Engineer: The target is a metalloprotease from Actinomadura: MRRTGRRTSRGRRTAWGGDGAVKVTVVRSGGFAGIRRRGEADSATDPMLARLAGRVDLSSVPPPGRIPDQFVYEIDIDGRHATVGEAQLSGPLRELVHHVLATGQPGG

The starting nanobody, numbered sequentially along its chain, is: EVQLVESGGGLVQAGGSLRLSCAASGSIVSKDNMGWYRQAPGKQRVVVASIDTLGFPDYSNSVKGRFTISRDNAKNTVYLQMNSLKPEDTAVYYCWLLDKGGVLYWGQGTQVTVSS

Predicted starting complex, target first:
Amino acid sequence: MRRTGRRTSRGRRTAWGGDGAVKVTVVRSGGFAGIRRRGEADSATDPMLARLAGRVDLSSVPPPGRIPDQFVYEIDIDGRHATVGEAQLSGPLRELVHHVLATGQPGG
Amino acid sequence: EVQLVESGGGLVQAGGSLRLSCAASGSIVSKDNMGWYRQAPGKQRVVVASIDTLGFPDYSNSVKGRFTISRDNAKNTVYLQMNSLKPEDTAVYYCWLLDKGGVLYWGQGTQVTVSS
Repeated sequence: MRRTGRRTSRGRRTAWGGDGAVKVTVVRSGGFAGIRRRGEADSATDPMLARLAGRVDLSSVPPPGRIPDQFVYEIDIDGRHATVGEAQLSGPLRELVHHVLATGQPGG
Repeated sequence: EVQLVESGGGLVQAGGSLRLSCAASGSIVSKDNMGWYRQAPGKQRVVVASIDTLGFPDYSNSVKGRFTISRDNAKNTVYLQMNSLKPEDTAVYYCWLLDKGGVLYWGQGTQVTVSS
């Protein structure tokens, strides 16, 4: 069910684009082997993406710790960016990252 | 405190298959990054495959489509299924594990020899 908050065009929007239209990019970098992995997903072709992204608050993500060779995940949700270390990847954020890397396009 | 025990190497003809195993033991409390490097005679160790804490595999270009890395979390074991083997795959294969504290562990290596 779509909902509008108080403005709006066809739906309502928060600062992070909360009407179900969303684009997410995840880049995993670092790691001992040095192999980057990238996923890119768009709610226009990914029916679960808006729900998964809506459960994530990037402003509450702690910065990565100083762990040598740990994977680091760079996450972009509609232009909002966060970086999280592998040790802090949990909860709704882990679920989103896993989904985008598993089902998203590798992109560029 | 972590020990890695590799097995499954040997001699195989070109086009054949081998499955390597790497069993991790010790104080491992979570899924860790694991993978395989190989070292051909006179060469440096190079990446073969890795599997991250989310379970995503990654491969070097030279083995994509022929090798498959997988993990059995109940046994703390990672596998490397090697199909369509070529003489260029001849090397000592090393398992590695990177724990959440950033400490890297290596196995002792297992020889793979692919004859033409």

Analyst: All structures and binding effects here are computed, not measured.

Engineer: The first design changes the nanobody's Asn33 to His in CDR1 and Asp52 to Leu in CDR2. Both touch the target's Phe71; Asn33 also hydrogen-bonds to its Glu86, and Asp52 forms a salt bridge with its Arg28. What happens?

Analyst: It scores below the starting design, which remains the template. No reliable binding mode emerges. Leucine cannot form that salt bridge, but either substitution could be responsible.

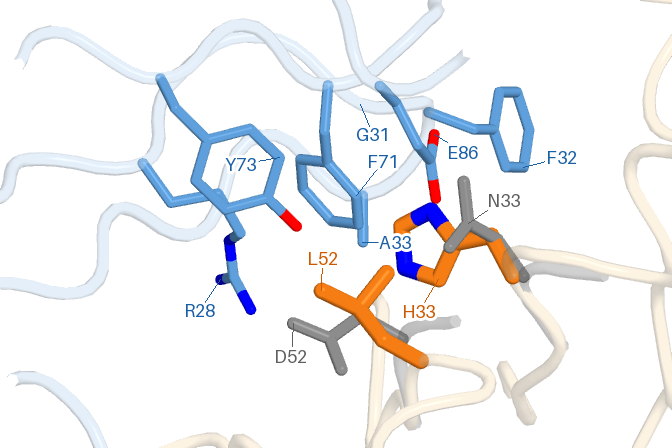
Asn33 to His and Asp52 to Leu, overlaid on the earlier pose near the target's Arg28, Phe71 and Glu86, with old side chains gray, new ones orange and target residues blue. Each close-up shows one of several predicted models, with close polar atoms joined by dashes; the discussion ignores those that don't recur across predictions.

Engineer: What about Asn33 to Met with Phe56 to Tyr? In CDR2, Phe56 rests against the target's Arg37, His98, Leu101 and Ala102.

Analyst: The pair is predicted to be deleterious, and its placement is uncertain. Methionine lacks asparagine's hydrogen-bonding amide, while tyrosine brings a hydroxyl to a partly hydrophobic patch. Either might matter.

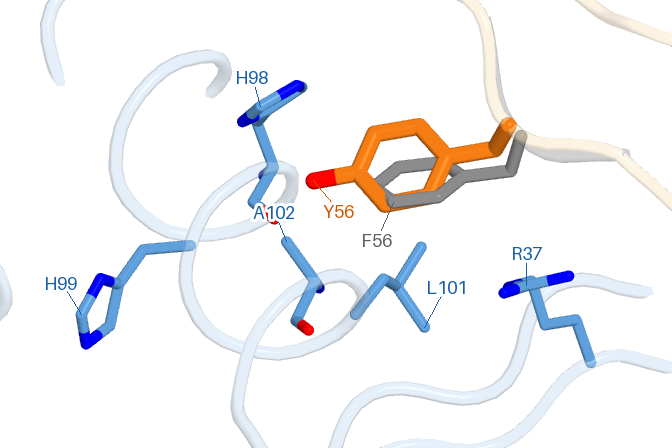
Phe56 to Tyr, overlaid on the earlier pose beside the target's Arg37, His98 and Leu101.

Engineer: And Phe56 to Ile alone, at that same patch?

Analyst: That scores below the template, with no dependable pose. Hydrophobicity alone seems insufficient: a branched side chain probably cannot cover the surface that the flat ring does.

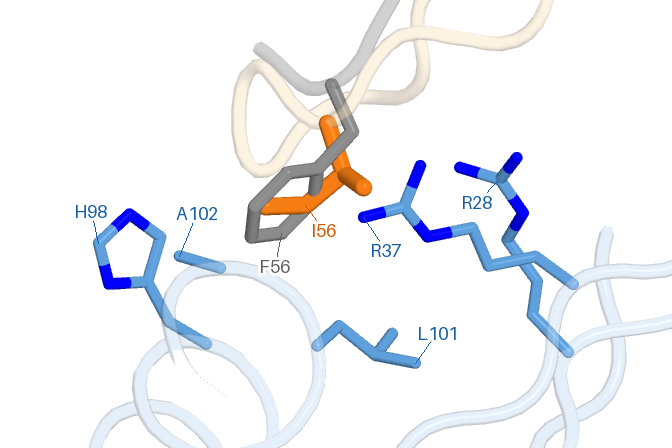
Phe56 to Ile, with the target's Arg37, His98, Leu101 and Ala102.

Engineer: Next is Leu54 to Glu in CDR2. The leucine nestles among the target's Tyr73, Leu89, Arg94 and His98.

Analyst: It is predicted to be deleterious, leaving the complex poorly defined. Even with Arg94 nearby, burying a carboxylate against Tyr73 and Leu89 is probably costly.

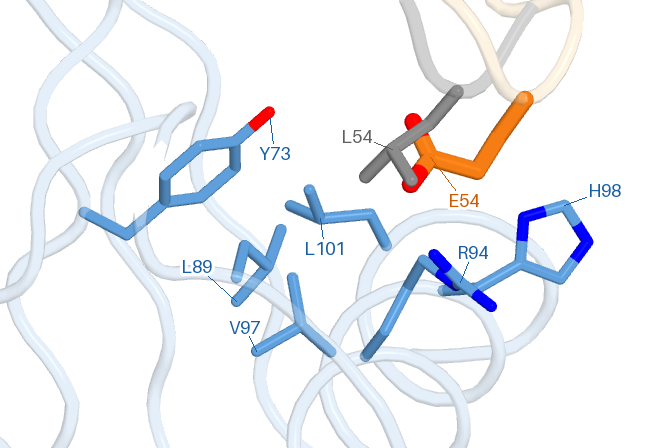
Leu54 to Glu, with the target's Tyr73, Leu89, Arg94 and His98.

Engineer: How about Met34 to Val in CDR1 and Pro57 to Ile in CDR2? Met34 has no consistent target contact, and Pro57's backbone hydrogen-bonds to the target's Arg37.

Analyst: This design scores far above the template and replaces it. Ile57 keeps the backbone bond, and Val34 has no steady contact either. The nanobody's Val47 gains contact with the target's Phe32 as Trp106 loses it, and its Leu98 reaches the target's Gln70. The nanobody may seat differently, though these contacts don't explain so large a gain or assign it to either substitution.

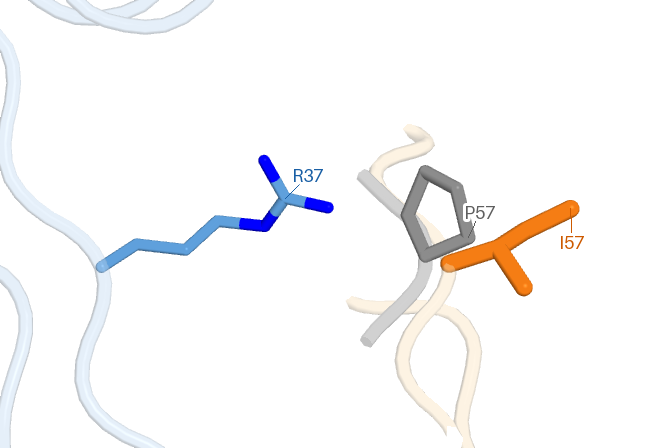
Pro57 to Ile, with the target's Arg37.

Engineer: Consider Thr53 to Val and Asp58 to Tyr, both in CDR2. Thr53 hydrogen-bonds to the target's Glu86 and Arg94, partly through backbone, while Asp58 forms salt bridges with its Arg28 and Arg37 and touches its Ile35.

Analyst: Together they are predicted to be strongly deleterious, and no trustworthy pose results. Losing a hydroxyl or a complementary charge could each account for that.

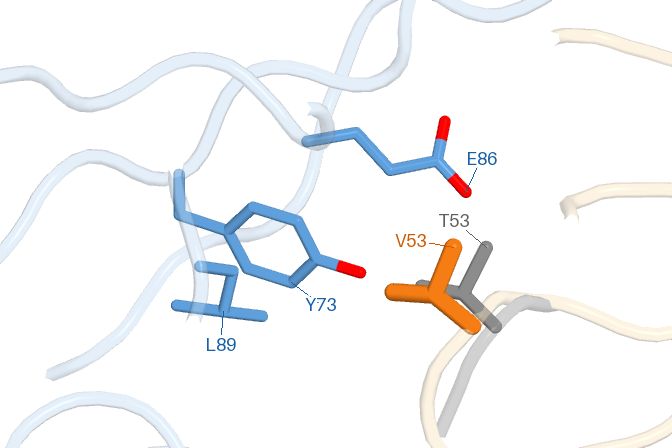
Thr53 to Val, with the target's Tyr73, Glu86 and Leu89.

Engineer: What does Ser50 to Pro do? This CDR2 serine only grazes the target's Ala33.

Analyst: It scores far below the template. Pro50 does contact the target's Ile35, so the contacts don't explain the drop. Proline lacks a backbone NH and may distort the strand leading into the loop.

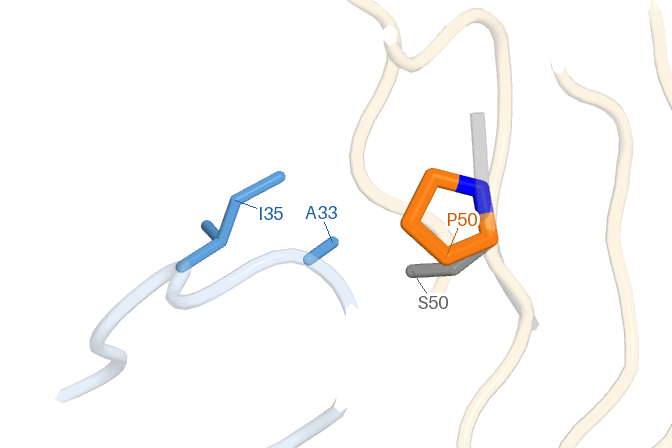
Ser50 to Pro, with the target's Ala33 and Ile35.

Engineer: In CDR3, take Trp96 to Ile and Lys100 to Trp. Trp96 lies against the target's Phe32 and Ala33, and Lys100 brushes its Ala87.

Analyst: The prediction is deleterious. Ile96 keeps Phe32 but loses Ala33, and Trp100 only skims the target's Glu86 and Ala87. The nanobody's Asn33, Tyr37 and Ser50 make new contacts with Phe32, while its Val47 loses that residue and its Leu98 loses the target's Gln70. A smaller side chain at 96 may let the Phe32 loop shift, though neither substitution is isolated.

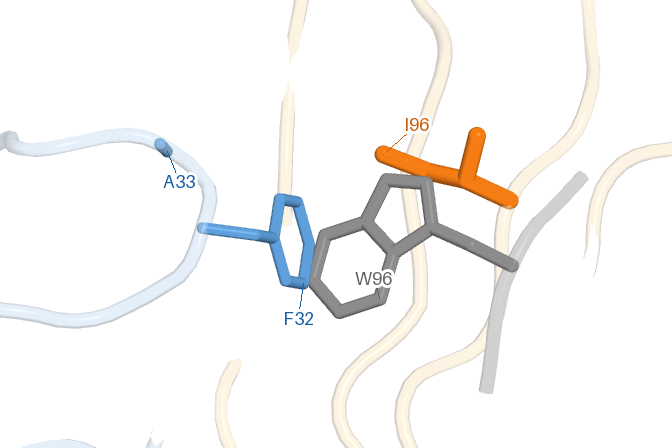
Trp96 to Ile, with the target's Phe32 and Ala33.

Engineer: And Gly102 to Arg in CDR3? The glycine has only glancing contact with the target's Ile67 and Pro68.

Analyst: That is predicted to be beneficial and joins the template. Arg102 lies against Ile67, probably supplying contact surface that glycine lacks. The design improves even though the nanobody's Thr53 loses a hydrogen bond to the target's Glu86.

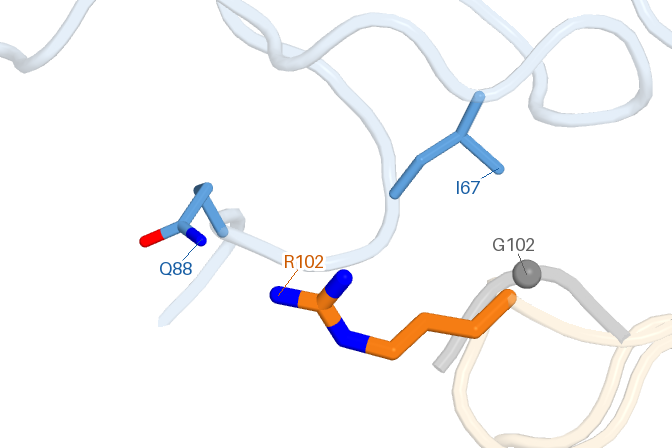
Gly102 to Arg, with the target's Ile67 and Gln88.

Engineer: Now Phe56 to Trp with Leu98 to Val. Phe56 still covers the target's Arg37, His98, Leu101 and Ala102, and the nanobody's Leu98, in CDR3, meets the target's Asp69 and Gln70.

Analyst: The design falls far below the template and has no settled pose. Tryptophan may be too bulky for its patch, or valine too short to reach its partners.

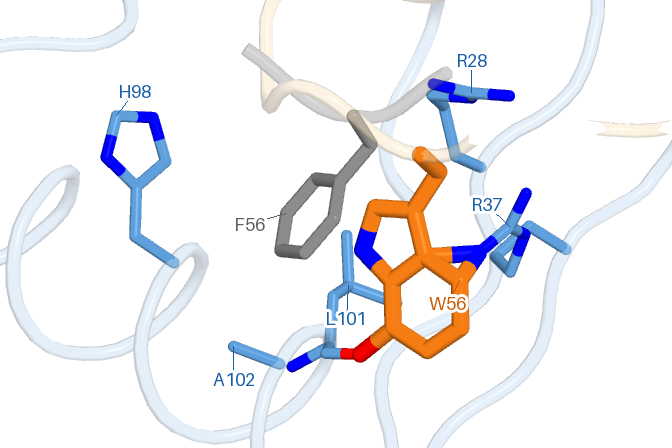
Phe56 to Trp, with the target's Arg37, His98, Leu101 and Ala102.

Engineer: What if Phe56 to Ile comes with Ile57 to Leu? Ile57 holds the backbone bond to the target's Arg37, beside the Phe56 patch.

Analyst: The predicted effect is strongly deleterious, with the docking unresolved. Phe56 to Ile was unfavorable alone, so the missing ring is the likelier cause. Leu57's share is unknown.

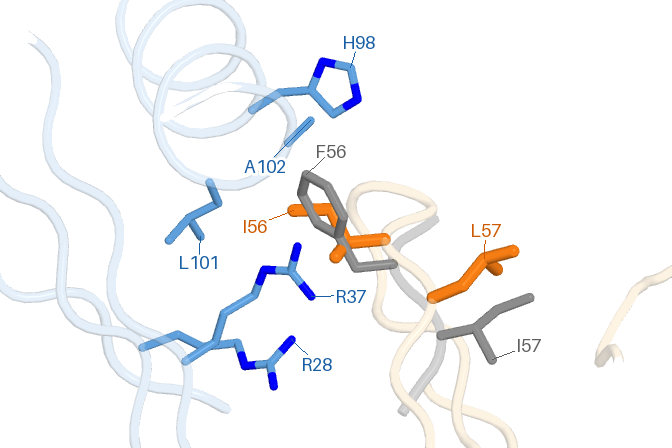
Phe56 to Ile and Ile57 to Leu, with the target's Arg37, His98 and Leu101.

Engineer: How do Asp32 to Asn and Ser50 to Val fare? Asp32, in CDR1, has no persistent target contact, and Ser50 lightly touches the target's Ala33 and Ile35.

Analyst: They score above the template, and both are carried forward. Val50 fits against the target's Ala33 and Phe71, Asn32 makes no steady contact, and the nanobody's Ile57 loses its backbone bond to the target's Arg37. Valine plausibly fills a hydrophobic gap while suiting a strand better than proline, but removing Asp32's charge could also contribute.

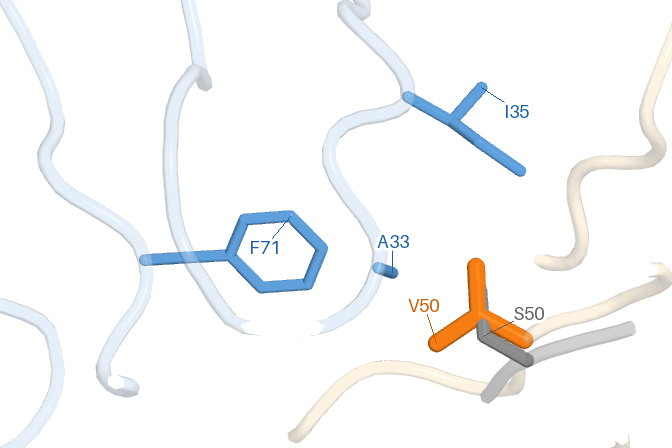
Ser50 to Val, with the target's Ala33, Ile35 and Phe71.

Engineer: Back in CDR3, what about Leu98 to Phe and Leu104 to Glu? Leu98 contacts the target's Asp69 and Gln70, and Leu104 its Phe32 and Asp69.

Analyst: These are predicted to be strongly deleterious. Phe98 keeps the same partners. Glu104 still touches Phe32 but puts a negative charge near Asp69, a likely repulsion. Despite gained backbone bonds from the nanobody's Ile57 and Gly101, its Arg45 loses the target's Phe32, and its Val50 loses the target's Ala33 and Phe71. The larger ring at 98 may share the blame.

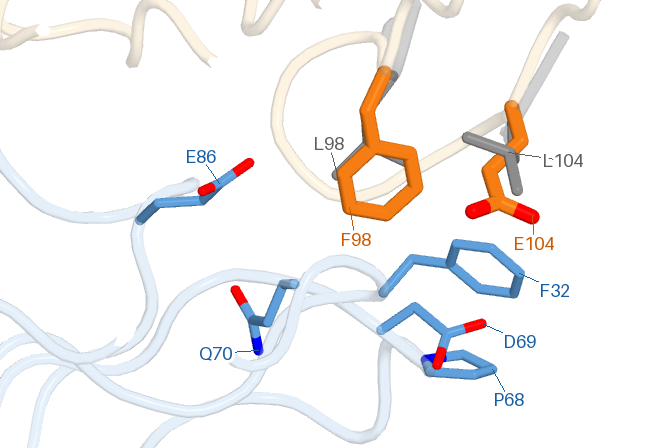
Leu98 to Phe and Leu104 to Glu, with the target's Phe32, Asp69 and Gln70.

Engineer: Suppose we take Leu98 to Glu, at that Asp69 and Gln70 contact, with Gly101 to Glu. This CDR3 glycine skirts the target's Ile67, Gln70 and Glu86.

Analyst: The result scores far below the template. Glu98 only grazes the target's Phe32 and Asp69, and Glu101 finds no lasting partner. Gains at the nanobody's Thr53, Asp58 and Arg102 don't compensate. Added carboxylates probably suit a surface bearing Asp69 and Glu86 poorly.

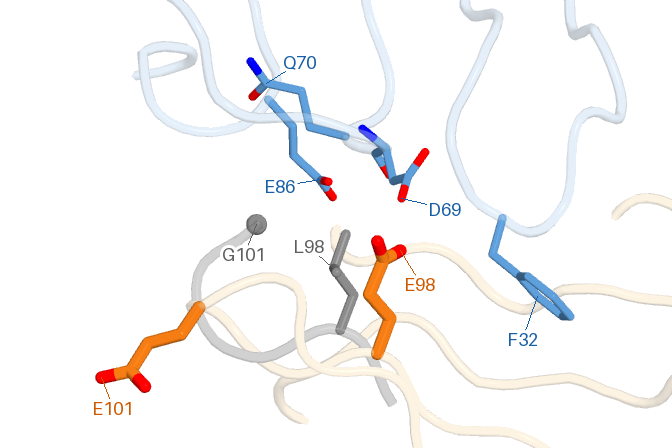
Leu98 to Glu and Gly101 to Glu, with the target's Asp69, Gln70 and Glu86.

Engineer: And Asp58 to Trp with Leu98 to Asn? Asp58 pairs with the target's Arg28 and Arg37, while Leu98 leans on its Asp69 and Gln70.

Analyst: A strongly deleterious effect is predicted, without a credible pose. As with tyrosine at 58, the salt bridges cannot form, though the shorter, polar Asn98 might also hurt.

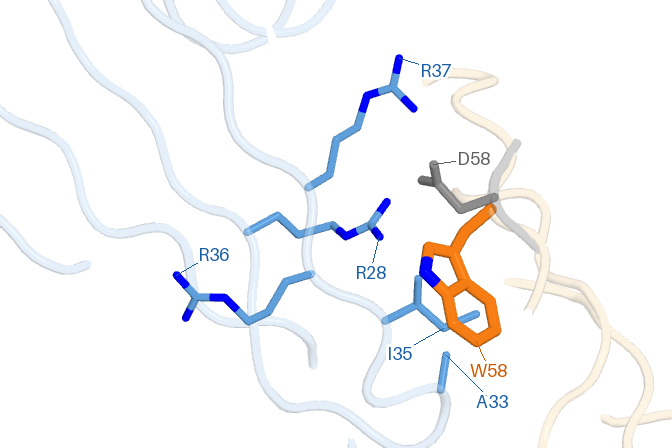
Asp58 to Trp, overlaid on the earlier pose near the target's Arg28, Ile35 and Arg37.

Engineer: What about Phe56 to Asp with Lys100 to Trp? The ring sits on the target's Arg37, His98, Leu101 and Ala102, and the lysine hardly reaches its Ala87.

Analyst: This scores far below the template and cannot be placed reliably. Any attraction to Arg37 probably fails to repay the lost ring, though Trp100 also appeared in an earlier unfavorable design.

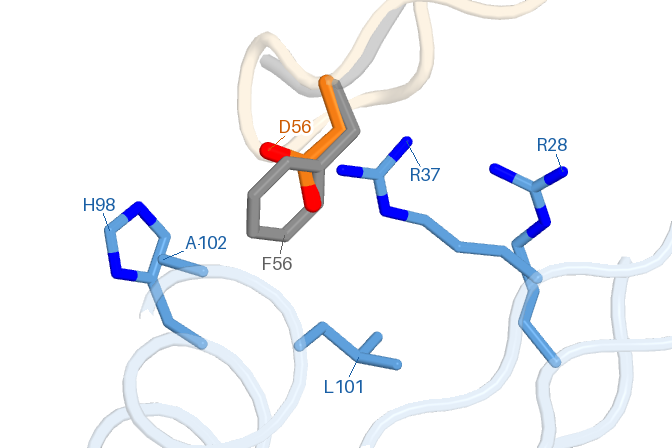
Phe56 to Asp, overlaid on the earlier pose near the target's Arg37, His98 and Leu101.

Engineer: Which design is best overall?

Analyst: The one carrying Asp32 to Asn, Met34 to Val, Ser50 to Val, Pro57 to Ile and Gly102 to Arg. It scores far above the start, with a confidently predicted interface: EVQLVESGGGLVQAGGSLRLSCAASGSIVSKNNVGWYRQAPGKQRVVVAVIDTLGFIDYSNSVKGRFTISRDNAKNTVYLQMNSLKPEDTAVYYCWLLDKGRVLYWGQGTQVTVSS

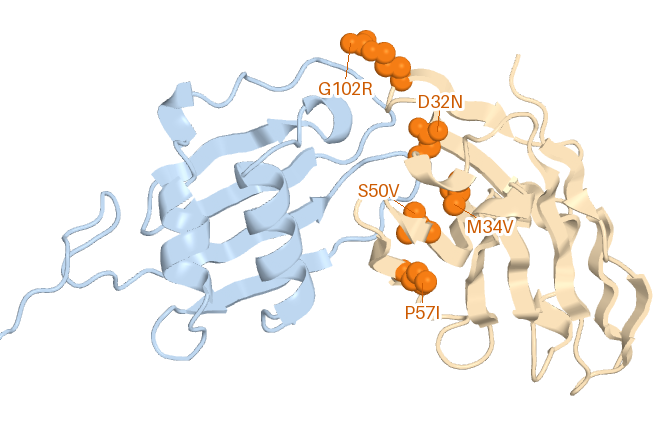
The whole final complex, with the target pale blue, the nanobody pale orange and side chains differing from the start as orange spheres.

Engineer: So what does this target want from a binder?

Analyst: The predictions favor hydrophobic CDR2 anchors flanked by acids. The nanobody's Leu54 fits among the target's Tyr73, Leu89, Arg94 and His98, and its Phe56 covers the target's Arg37, His98, Leu101 and Ala102. Its Asp52 pairs with the target's Arg28, and its Asp58 with both Arg28 and Arg37. Its Asn33 and Thr53 hydrogen-bond to the target's Glu86 and Arg94, respectively.

The target's Phe32 and Ala33 favor a largely hydrophobic cradle, formed by the nanobody's Tyr37, Arg45, Val47, Val50, Trp96 and Leu104. In CDR3, the predictions favor leucine at 98 against the target's Asp69 and Gln70, and arginine at 102 against its Ile67.

They disfavor glutamate at 54, proline at 50, replacing Phe56, removing the acids at 52 or 58, and adding acids to CDR3 near the target's Asp69 and Glu86. The evidence is firmest at nanobody positions 50, 54, 56 and 102, where single substitutions isolate an effect; the rest comes from paired changes and modelled contacts.